# A nanobody against a bacterial SWIM-type domain-containing protein

Target sequence: MLTQPIPEVTSGDVDRVVRRDFPEEKHAEVLEILSVYGRESWQCGEDRVRLAALKLADGDVGKLRGEIDRAVLDYHGVISGAEYPGYAVEVGCCGLPMDDEHCEHAAHAKEVIDDDWRQYRVWLEG

Starting nanobody, numbered sequentially along the chain: QVKLEESGGGLVQAGRSLRLSCAASEHNGIILAMGWFRQAPGKERESVAVIRIADGATSYADSVKGRFTISRDNAKKTLYLQMNSLKPEDTAVYYCAADVYDGTYYVSWGQGTQVTVSS

Structure prediction before any mutation:
């Protein structure tokens, strides 16, 4: 069965990444920006989405604000860009269904999914 | 860059209705999602309603669910917000937003339209 893993993350992971990626004087501002996501009942997966936004921000408060604004509008895009950056490029580009026997991208889809998962876990735990 | 322009705001009595429109300019980007946001004086901007373009899935703030309806005319690239049973607490500047892809992802924001609901 070919599926994209879902990271099991907590608010503790969010706090740790904030401390890792931002200087202490920015932490209050970063936490305030992160709190903008999750205020509506349909904005689920707060810790997962916040970590995805933190990864894409790469230590830049301005980029973080942009990614949280995007998450409030379309959280699927933020998750995809952080957790599965290779999938859309490597697997989805041929225009054929992933399980189509004529799609050569499907032959390595597991590899792409595994590579995306590895890069995310390395980033999360580093 | 996608440009967004809101219209349809104004002063209305509580219990009445308004319809907001948001026109998107022609250009090379693909609009992935659109939404309405609002900001009342002294408050933070908050989400009102969003729509995913690919499948038409909609989501609403709890405070407006059942009263407001978001919709889009794909042919005109126009987003709408039908606001029924308006209350004084709906008074705010309403902003249209779009999640756009043109080789990179960005959010385009409109300049806002004022809605004032009198009791």
């Amino acid at each position: 069965m070919l599926t994209q893993p879902i990271p099991e993350v907590t608010s503790g992971d969010v706090d740790r990444v904030v401390r890792r990626d931002f200087p202490e004087e920015k932490h209050a501002e970063v936490l305030e920006i992160l709190s903008v996501y999750g205020r509506e009942s349909w904005q689920c997966g707060e810790d997962r989405v916040r970590l995805a936004a933190l990864k894409l921000a790469d230590g830049d408060v301005g980029k973080l604000r942009g990614e949280i604004d995007r998450a409030v509008l379309d959280y699927h895009g933020v998750i995809s860009g952080a957790e599965y950056p290779g999938y859309a490029v490597e697997v989805g580009c041929c225009g054929l269904p992933m399980d189509d026997e004529h799609c050569e991208h499907a032959a390595h889809a597991k590899e792409v999914i595994d590579d995306d998962w590895r890069q995310y876990r390395v980033w999360l735990e580093g | 860059q996608v440009k967004l322009e809101e219209s349809g705001g104004g002063l209305v009595q509580a219990g009445r209705s308004l319809r907001l429109s948001c026109a998107a300019s022609e250009h090379n980007g693909i609009i992935l999602a659109m939404g309405w946001f609002r900001q009342a004086p002294g408050k933070e901007r908050e989400s009102v309603a969003v729509i995913r373009i690919a499948d038409g899935a909609t989501s609403y703030a709890d405070s407006v669910k059942g009263r407001f309806t978001i919709s889009r005319d794909n042919a005109k690239k126009t987003l709408y917000l039908q606001m029924n049973s308006l209350k004084p607490e709906d008074t705010a500047v309403y902003y249209c937003a779009a999640d756009v892809y043109d080789g990179t992802y960005y959010v385009s924001w409109g300049q806002g339209t004022q809605v004032t609901v009198s009791s």

All structures and binding effects described here come from computation rather than measurement.

## The CDR1 loop

Round 1 puts threonine in place of the nanobody's Ile30, which makes no steady contact with the target. The variant is predicted to bind more tightly and becomes the running best. Thr30 makes no steady contact either, but the interface adjusts elsewhere. The nanobody's Ala97 now packs against target Leu73 and its Val107 against target Asp69, while its Ala33 and Asp99 come away from target Asp74. The effect is presumably indirect, and separating the two negatively charged aspartates may be part of it.

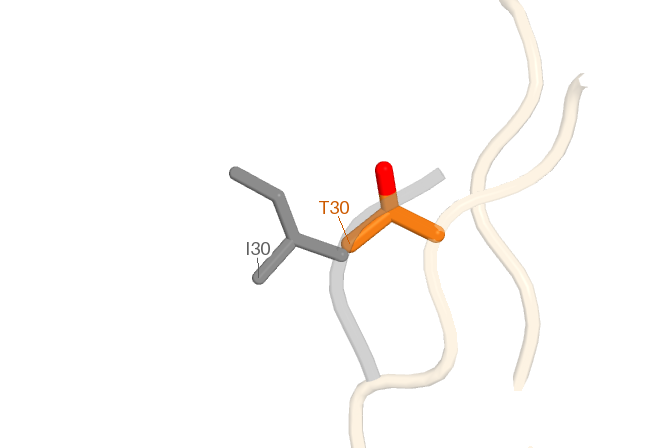
Threonine (orange) in place of Ile30 (gray), with no target residue, blue in other close-ups, near enough to be drawn. Throughout, dashed lines are the polar contacts of just the one model drawn; the description keeps to bonds found in a majority of the models.

## CDR3 and CDR2 at the target's Arg70 and Trp42

Round 2 tries arginine in place of Tyr105, a CDR3 residue that rests on Arg70 in a target helix. Computed binding goes down, so tyrosine stays. Arg105 still packs there, but it sets one positive charge beside another, and repulsion is the likely cost.

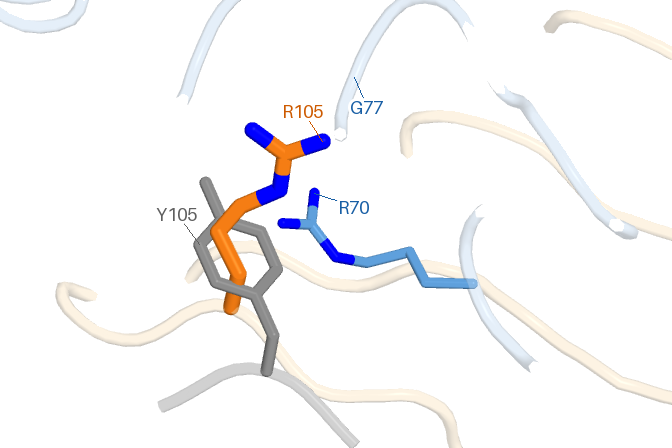
Arginine in place of Tyr105, with target Arg70 and Gly77.

Round 3 has asparagine in place of Asp99, also in CDR3, which forms a salt bridge with target Arg70 and packs against target Leu73. The result is a predicted loss, and the substitution is dropped. Asn99 touches both residues but has no charge for the salt bridge. This short polar side chain apparently offers too little in exchange.

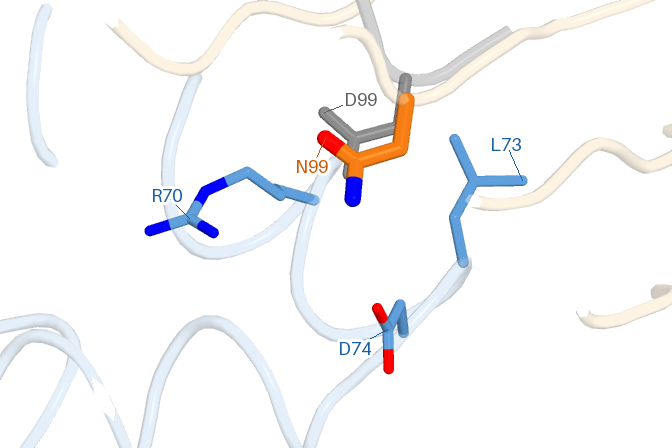
Asparagine in place of Asp99, with target Arg70, Leu73 and Asp74.

Round 4 combines glutamate in place of Ser59, a CDR2 residue lying against target Trp42, with glutamate in place of Asp99, the salt-bridge partner of target Arg70. The pair ranks higher, and both enter the running best. Glu59 still lies against Trp42. Glu99 keeps the salt bridge and also packs on Arg70, while trading contact with Leu73 for contact with the like-charged Asp74. Its extra methylene may help it lie along the arginine, but this round cannot divide the credit between the substitutions.

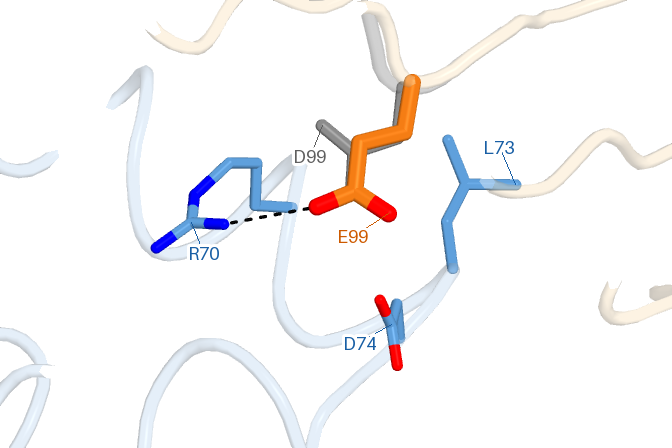
Glutamate in place of Asp99, with target Arg70, Leu73 and Asp74.

In round 5, threonine stands in place of Glu99, which touches target Arg70 and Asp74. This design is predicted to bind more weakly and is set aside. Thr99 packs against Arg70 and Leu73 without a salt bridge, and a new bridge from the nanobody's Arg52 to target Asp74 does not make up the difference. Threonine is probably too short to engage Arg70 as fully as glutamate does.

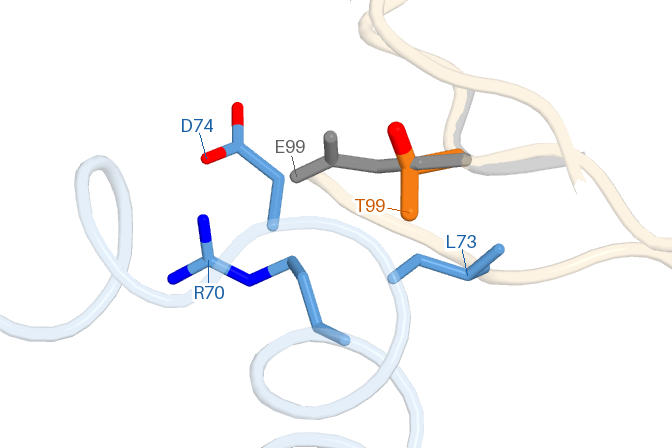
Threonine in place of Glu99, with target Arg70, Leu73 and Asp74.

Round 6 returns to CDR2 with glycine in place of Glu59, removing the side chain that meets target Trp42. Computed binding is about the same, and Glu59 is retained. Gly59 only grazes the tryptophan. Meanwhile the nanobody's Arg52 gains packing and a salt bridge with target Asp74, and Glu99 stops packing on that residue. Unless these shifts mask a loss, the side chain at 59 adds little, which points to Glu99 as the likelier source of the gain in round 4.

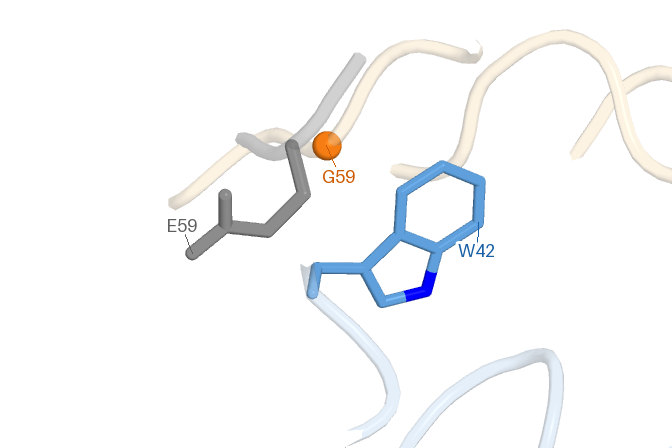
Glycine in place of Glu59, with target Trp42.

## CDR1 and CDR3 along the Arg70–Leu73 helix

Round 7 places alanine in place of Gly35, a CDR1 residue in only faint contact with target Leu73. The variant ranks lower, so glycine remains. Ala35 does pack against the leucine, which shows that an added contact need not help. The methyl group may crowd a space that Leu73 already fills well.

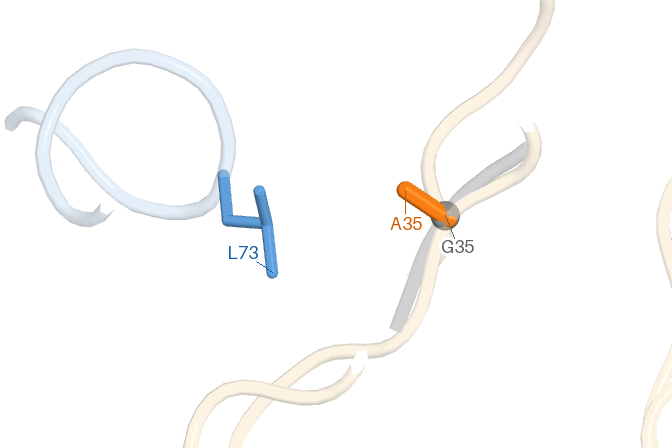
Alanine in place of Gly35, with target Leu73.

Round 8 introduces phenylalanine in place of Glu99, which pairs with target Arg70 and sits against Asp74. A large predicted loss follows, and the running best is unchanged. No reliable binding arrangement emerges, so there are no new contacts to read. A rigid, bulky ring may not fit between these charged side chains.

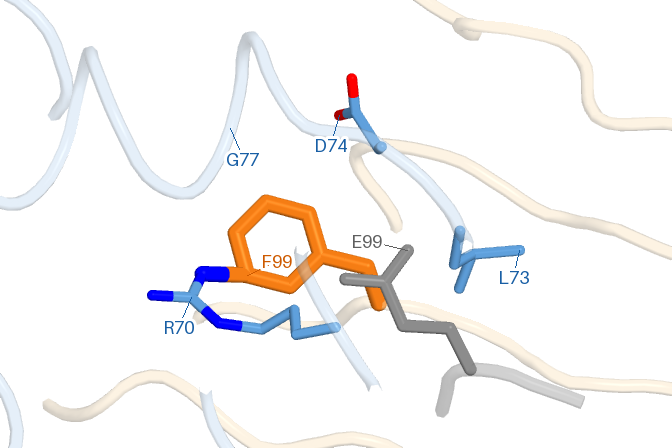
Phenylalanine in place of Glu99, with target Arg70, Leu73, Asp74 and Gly77.

Round 9 uses leucine in place of Glu99, at the same site between target Arg70 and Asp74. The two designs rank about level, and glutamate is kept. Leu99 packs against Arg70, Leu73 and Asp74, so a negative charge is not essential here. Hydrophobic packing and relief from the repulsion with Asp74 plausibly offset the missing salt bridge.

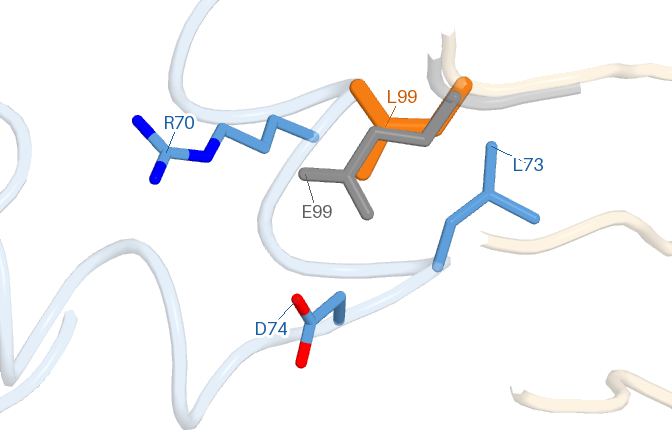
Leucine in place of Glu99, with target Arg70, Leu73 and Asp74.

Round 10 moves one residue back in CDR3, with proline in place of Ala98, which just brushes target Leu73. Computed binding drops sharply, and proline is not adopted. The complex cannot be modelled with confidence. Proline restricts the backbone and lacks an amide hydrogen, so it may distort the base of the loop that faces the helix.

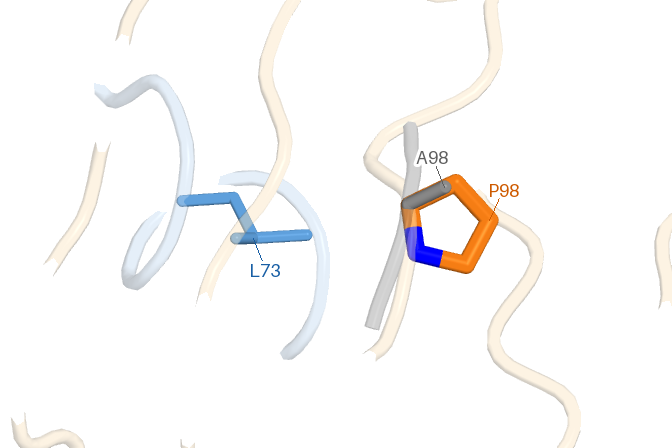
Proline in place of Ala98, laid onto the earlier design's pose, with target Leu73.

Round 11 has methionine in place of Tyr105, whose ring lies on target Arg70. The variant is predicted to bind much more weakly and is discarded. The nanobody shifts on the target, and Met105 ends up against target Ile113. A flexible chain may be a poor stand-in for a flat ring in holding CDR3 at Arg70.

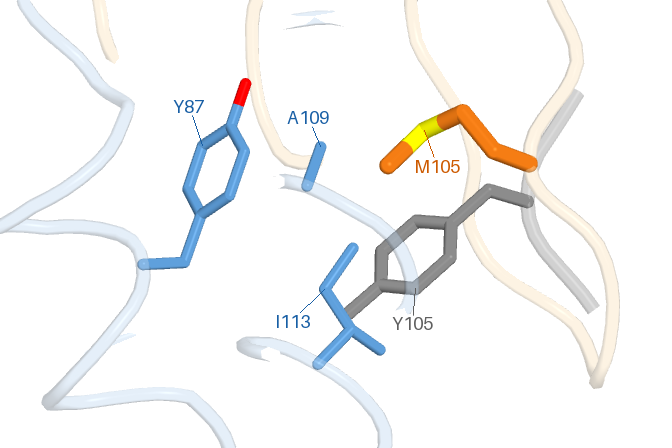
Methionine in place of Tyr105, with the old binder laid onto the new pose beside target Tyr87, Ala109 and Ile113.

Round 12 pairs leucine in place of Gly35, at the edge of target Leu73, with isoleucine in place of Tyr105, on target Arg70. This design ranks far lower, and neither substitution is carried forward. It has no dependable pose. Crowding at 35 and removal of the ring at 105 would each fit earlier rounds, but their effects cannot be separated here.

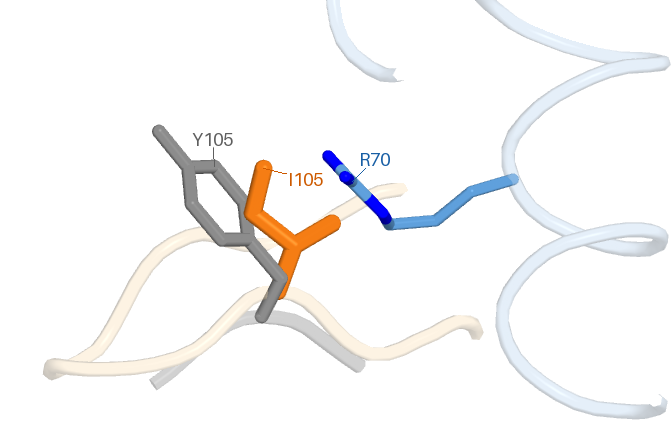
Isoleucine in place of Tyr105, laid onto the earlier design's pose, with target Arg70.

Round 13 tries serine in place of Glu99, the residue bridging to target Arg70. Computed binding falls steeply, leaving glutamate in the running best. The modelled placement is too uncertain to give contacts. Serine probably has neither the reach to pair with Arg70 nor the nonpolar surface to pack as leucine does.

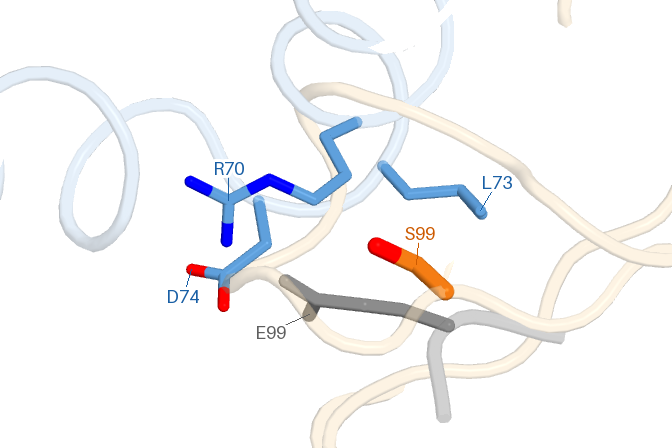
Serine in place of Glu99, laid onto the earlier design's pose, with target Arg70, Leu73 and Asp74.

## CDR2 and CDR3 across from Trp42, Leu73 and Arg70

Round 14 brings tyrosine in place of Glu59, which touches target Trp42, together with phenylalanine in place of Ala97, which touches target Leu73. The outcome is a large predicted loss, and both are dropped. No convincing complex is found. A ring could overfill the space between position 97 and Leu73, though neither substitution is tested alone and either may be responsible.

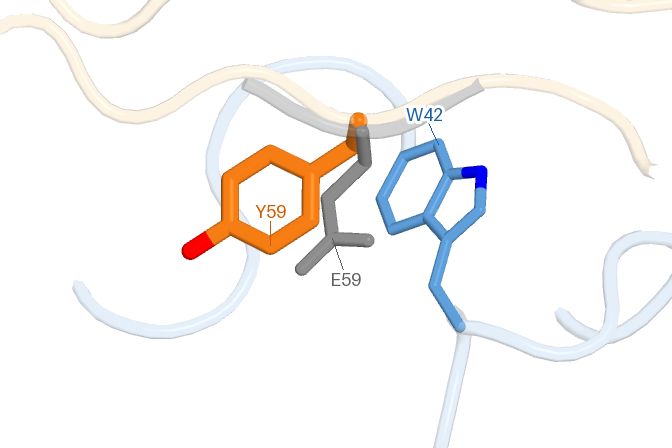
Tyrosine in place of Glu59, laid onto the earlier design's pose, with target Trp42.

Round 15 sets tyrosine in place of Glu99, next to target Arg70 and Asp74. It ranks far below the running best and is not kept. As with phenylalanine, the pose is unreliable. The added hydroxyl brings no rescue, which suggests that the ring's size and shape are the problem.

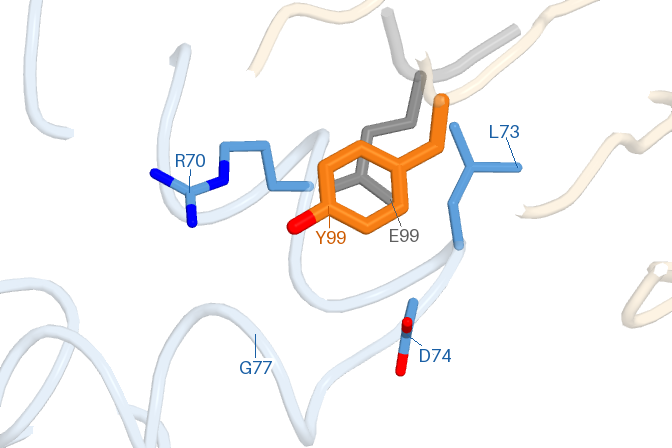
Tyrosine in place of Glu99, with target Arg70, Leu73, Asp74 and Gly77.

Round 16 puts glutamine in place of Glu99, keeping the length of the side chain that pairs with target Arg70 but removing its charge. Computed binding hardly moves, and Glu99 stays. Gln99 packs on Arg70 and forms a hydrogen bond with it. The same acid-to-amide change was a predicted loss with the shorter aspartate, so the longer chain seems better able to engage Arg70 without a charge.

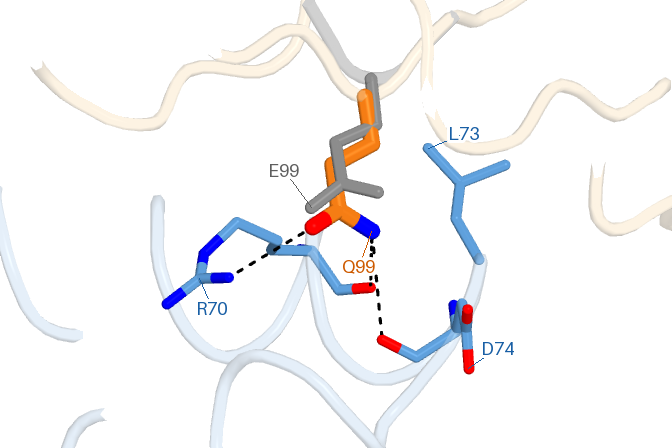
Glutamine in place of Glu99, with target Arg70, Leu73 and Asp74.

## Position 105 and the target's Arg70

Round 17 has histidine in place of Tyr105, exchanging the ring on target Arg70 for a smaller one. This is a predicted gain, and His105 joins the running best. It still packs on Arg70. Elsewhere, the nanobody's Arg52 forms a salt bridge with target Asp74, its framework Trp109 forms a hydrogen bond with target Asp69, and its Glu99 no longer packs on Asp74. The compact ring may preserve a flat contact with the arginine while letting the nanobody settle more favorably along the helix.

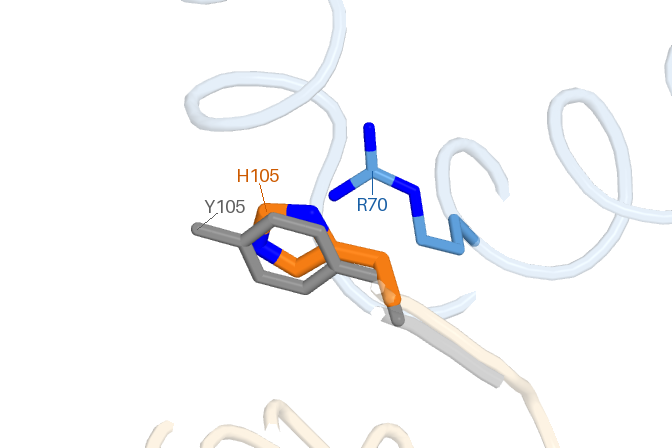
Histidine in place of Tyr105, with target Arg70.

Round 18 tries threonine in place of His105, the new ring on target Arg70. The variant is predicted to bind more weakly, so histidine is retained. Thr105 still touches Arg70, but the nanobody loses the salt bridge from Arg52 to target Asp74, along with the packing of Ala97 on Leu73 and of Ser47 on Glu40. It gains Ala33 packing on target Asp74 and hydrogen bonds from Ser47 and Asp62 to target Gln43 and Ser41, which evidently fall short. A ring at 105 seems to matter for how the whole interface sits.

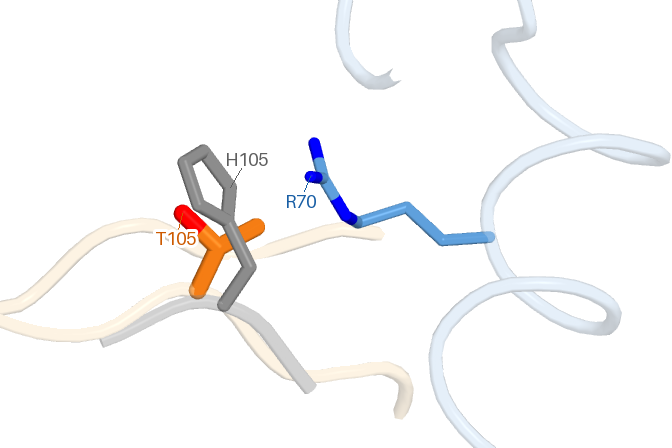
Threonine in place of His105, with target Arg70.

## The resulting complex

The best design overall comes from round 17 and carries Thr30, Glu59, Glu99 and His105. It ranks far higher than the starting nanobody, and its interface is predicted with confidence.

Final sequence: QVKLEESGGGLVQAGRSLRLSCAASEHNGTILAMGWFRQAPGKERESVAVIRIADGATEYADSVKGRFTISRDNAKKTLYLQMNSLKPEDTAVYYCAAEVYDGTHYVSWGQGTQVTVSS

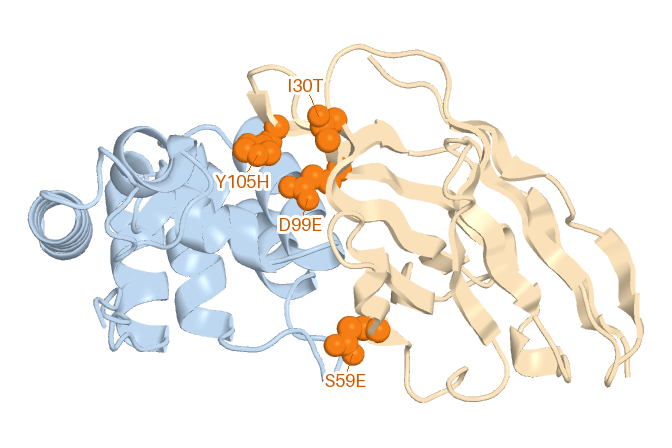
The whole final complex, with the target pale blue, the nanobody pale orange and the side chains that differ from the start as orange spheres.

## What the target wants from a binder

The predictions favor a binder centered on the target helix bearing Asp69, Arg70, Leu73 and Asp74. Against Arg70, nanobody position 99 does best with a medium-sized, nonaromatic side chain: glutamate, with glutamine and leucine about equal. Asparagine, threonine and especially serine or an aromatic ring are disfavored. Position 105 favors a flat ring, histidine over tyrosine, and does worse with arginine, methionine or threonine.

Target Leu73 is surrounded by the nanobody's Phe37, Val50, Ala97 and Val107, and the predictions favor leaving it room. Keep glycine at 35, avoid proline at 98, and treat bulk at 97 with caution. Away from direct contact, threonine is preferred to isoleucine at 30.

Around this core, the modelled nanobody pairs Arg52 with target Asp74 and His76, Trp109 with Asp69, and Glu44 with Arg39, although none of these positions is varied. Position 59, beside target Trp42, appears undemanding, since glycine does about as well as glutamate.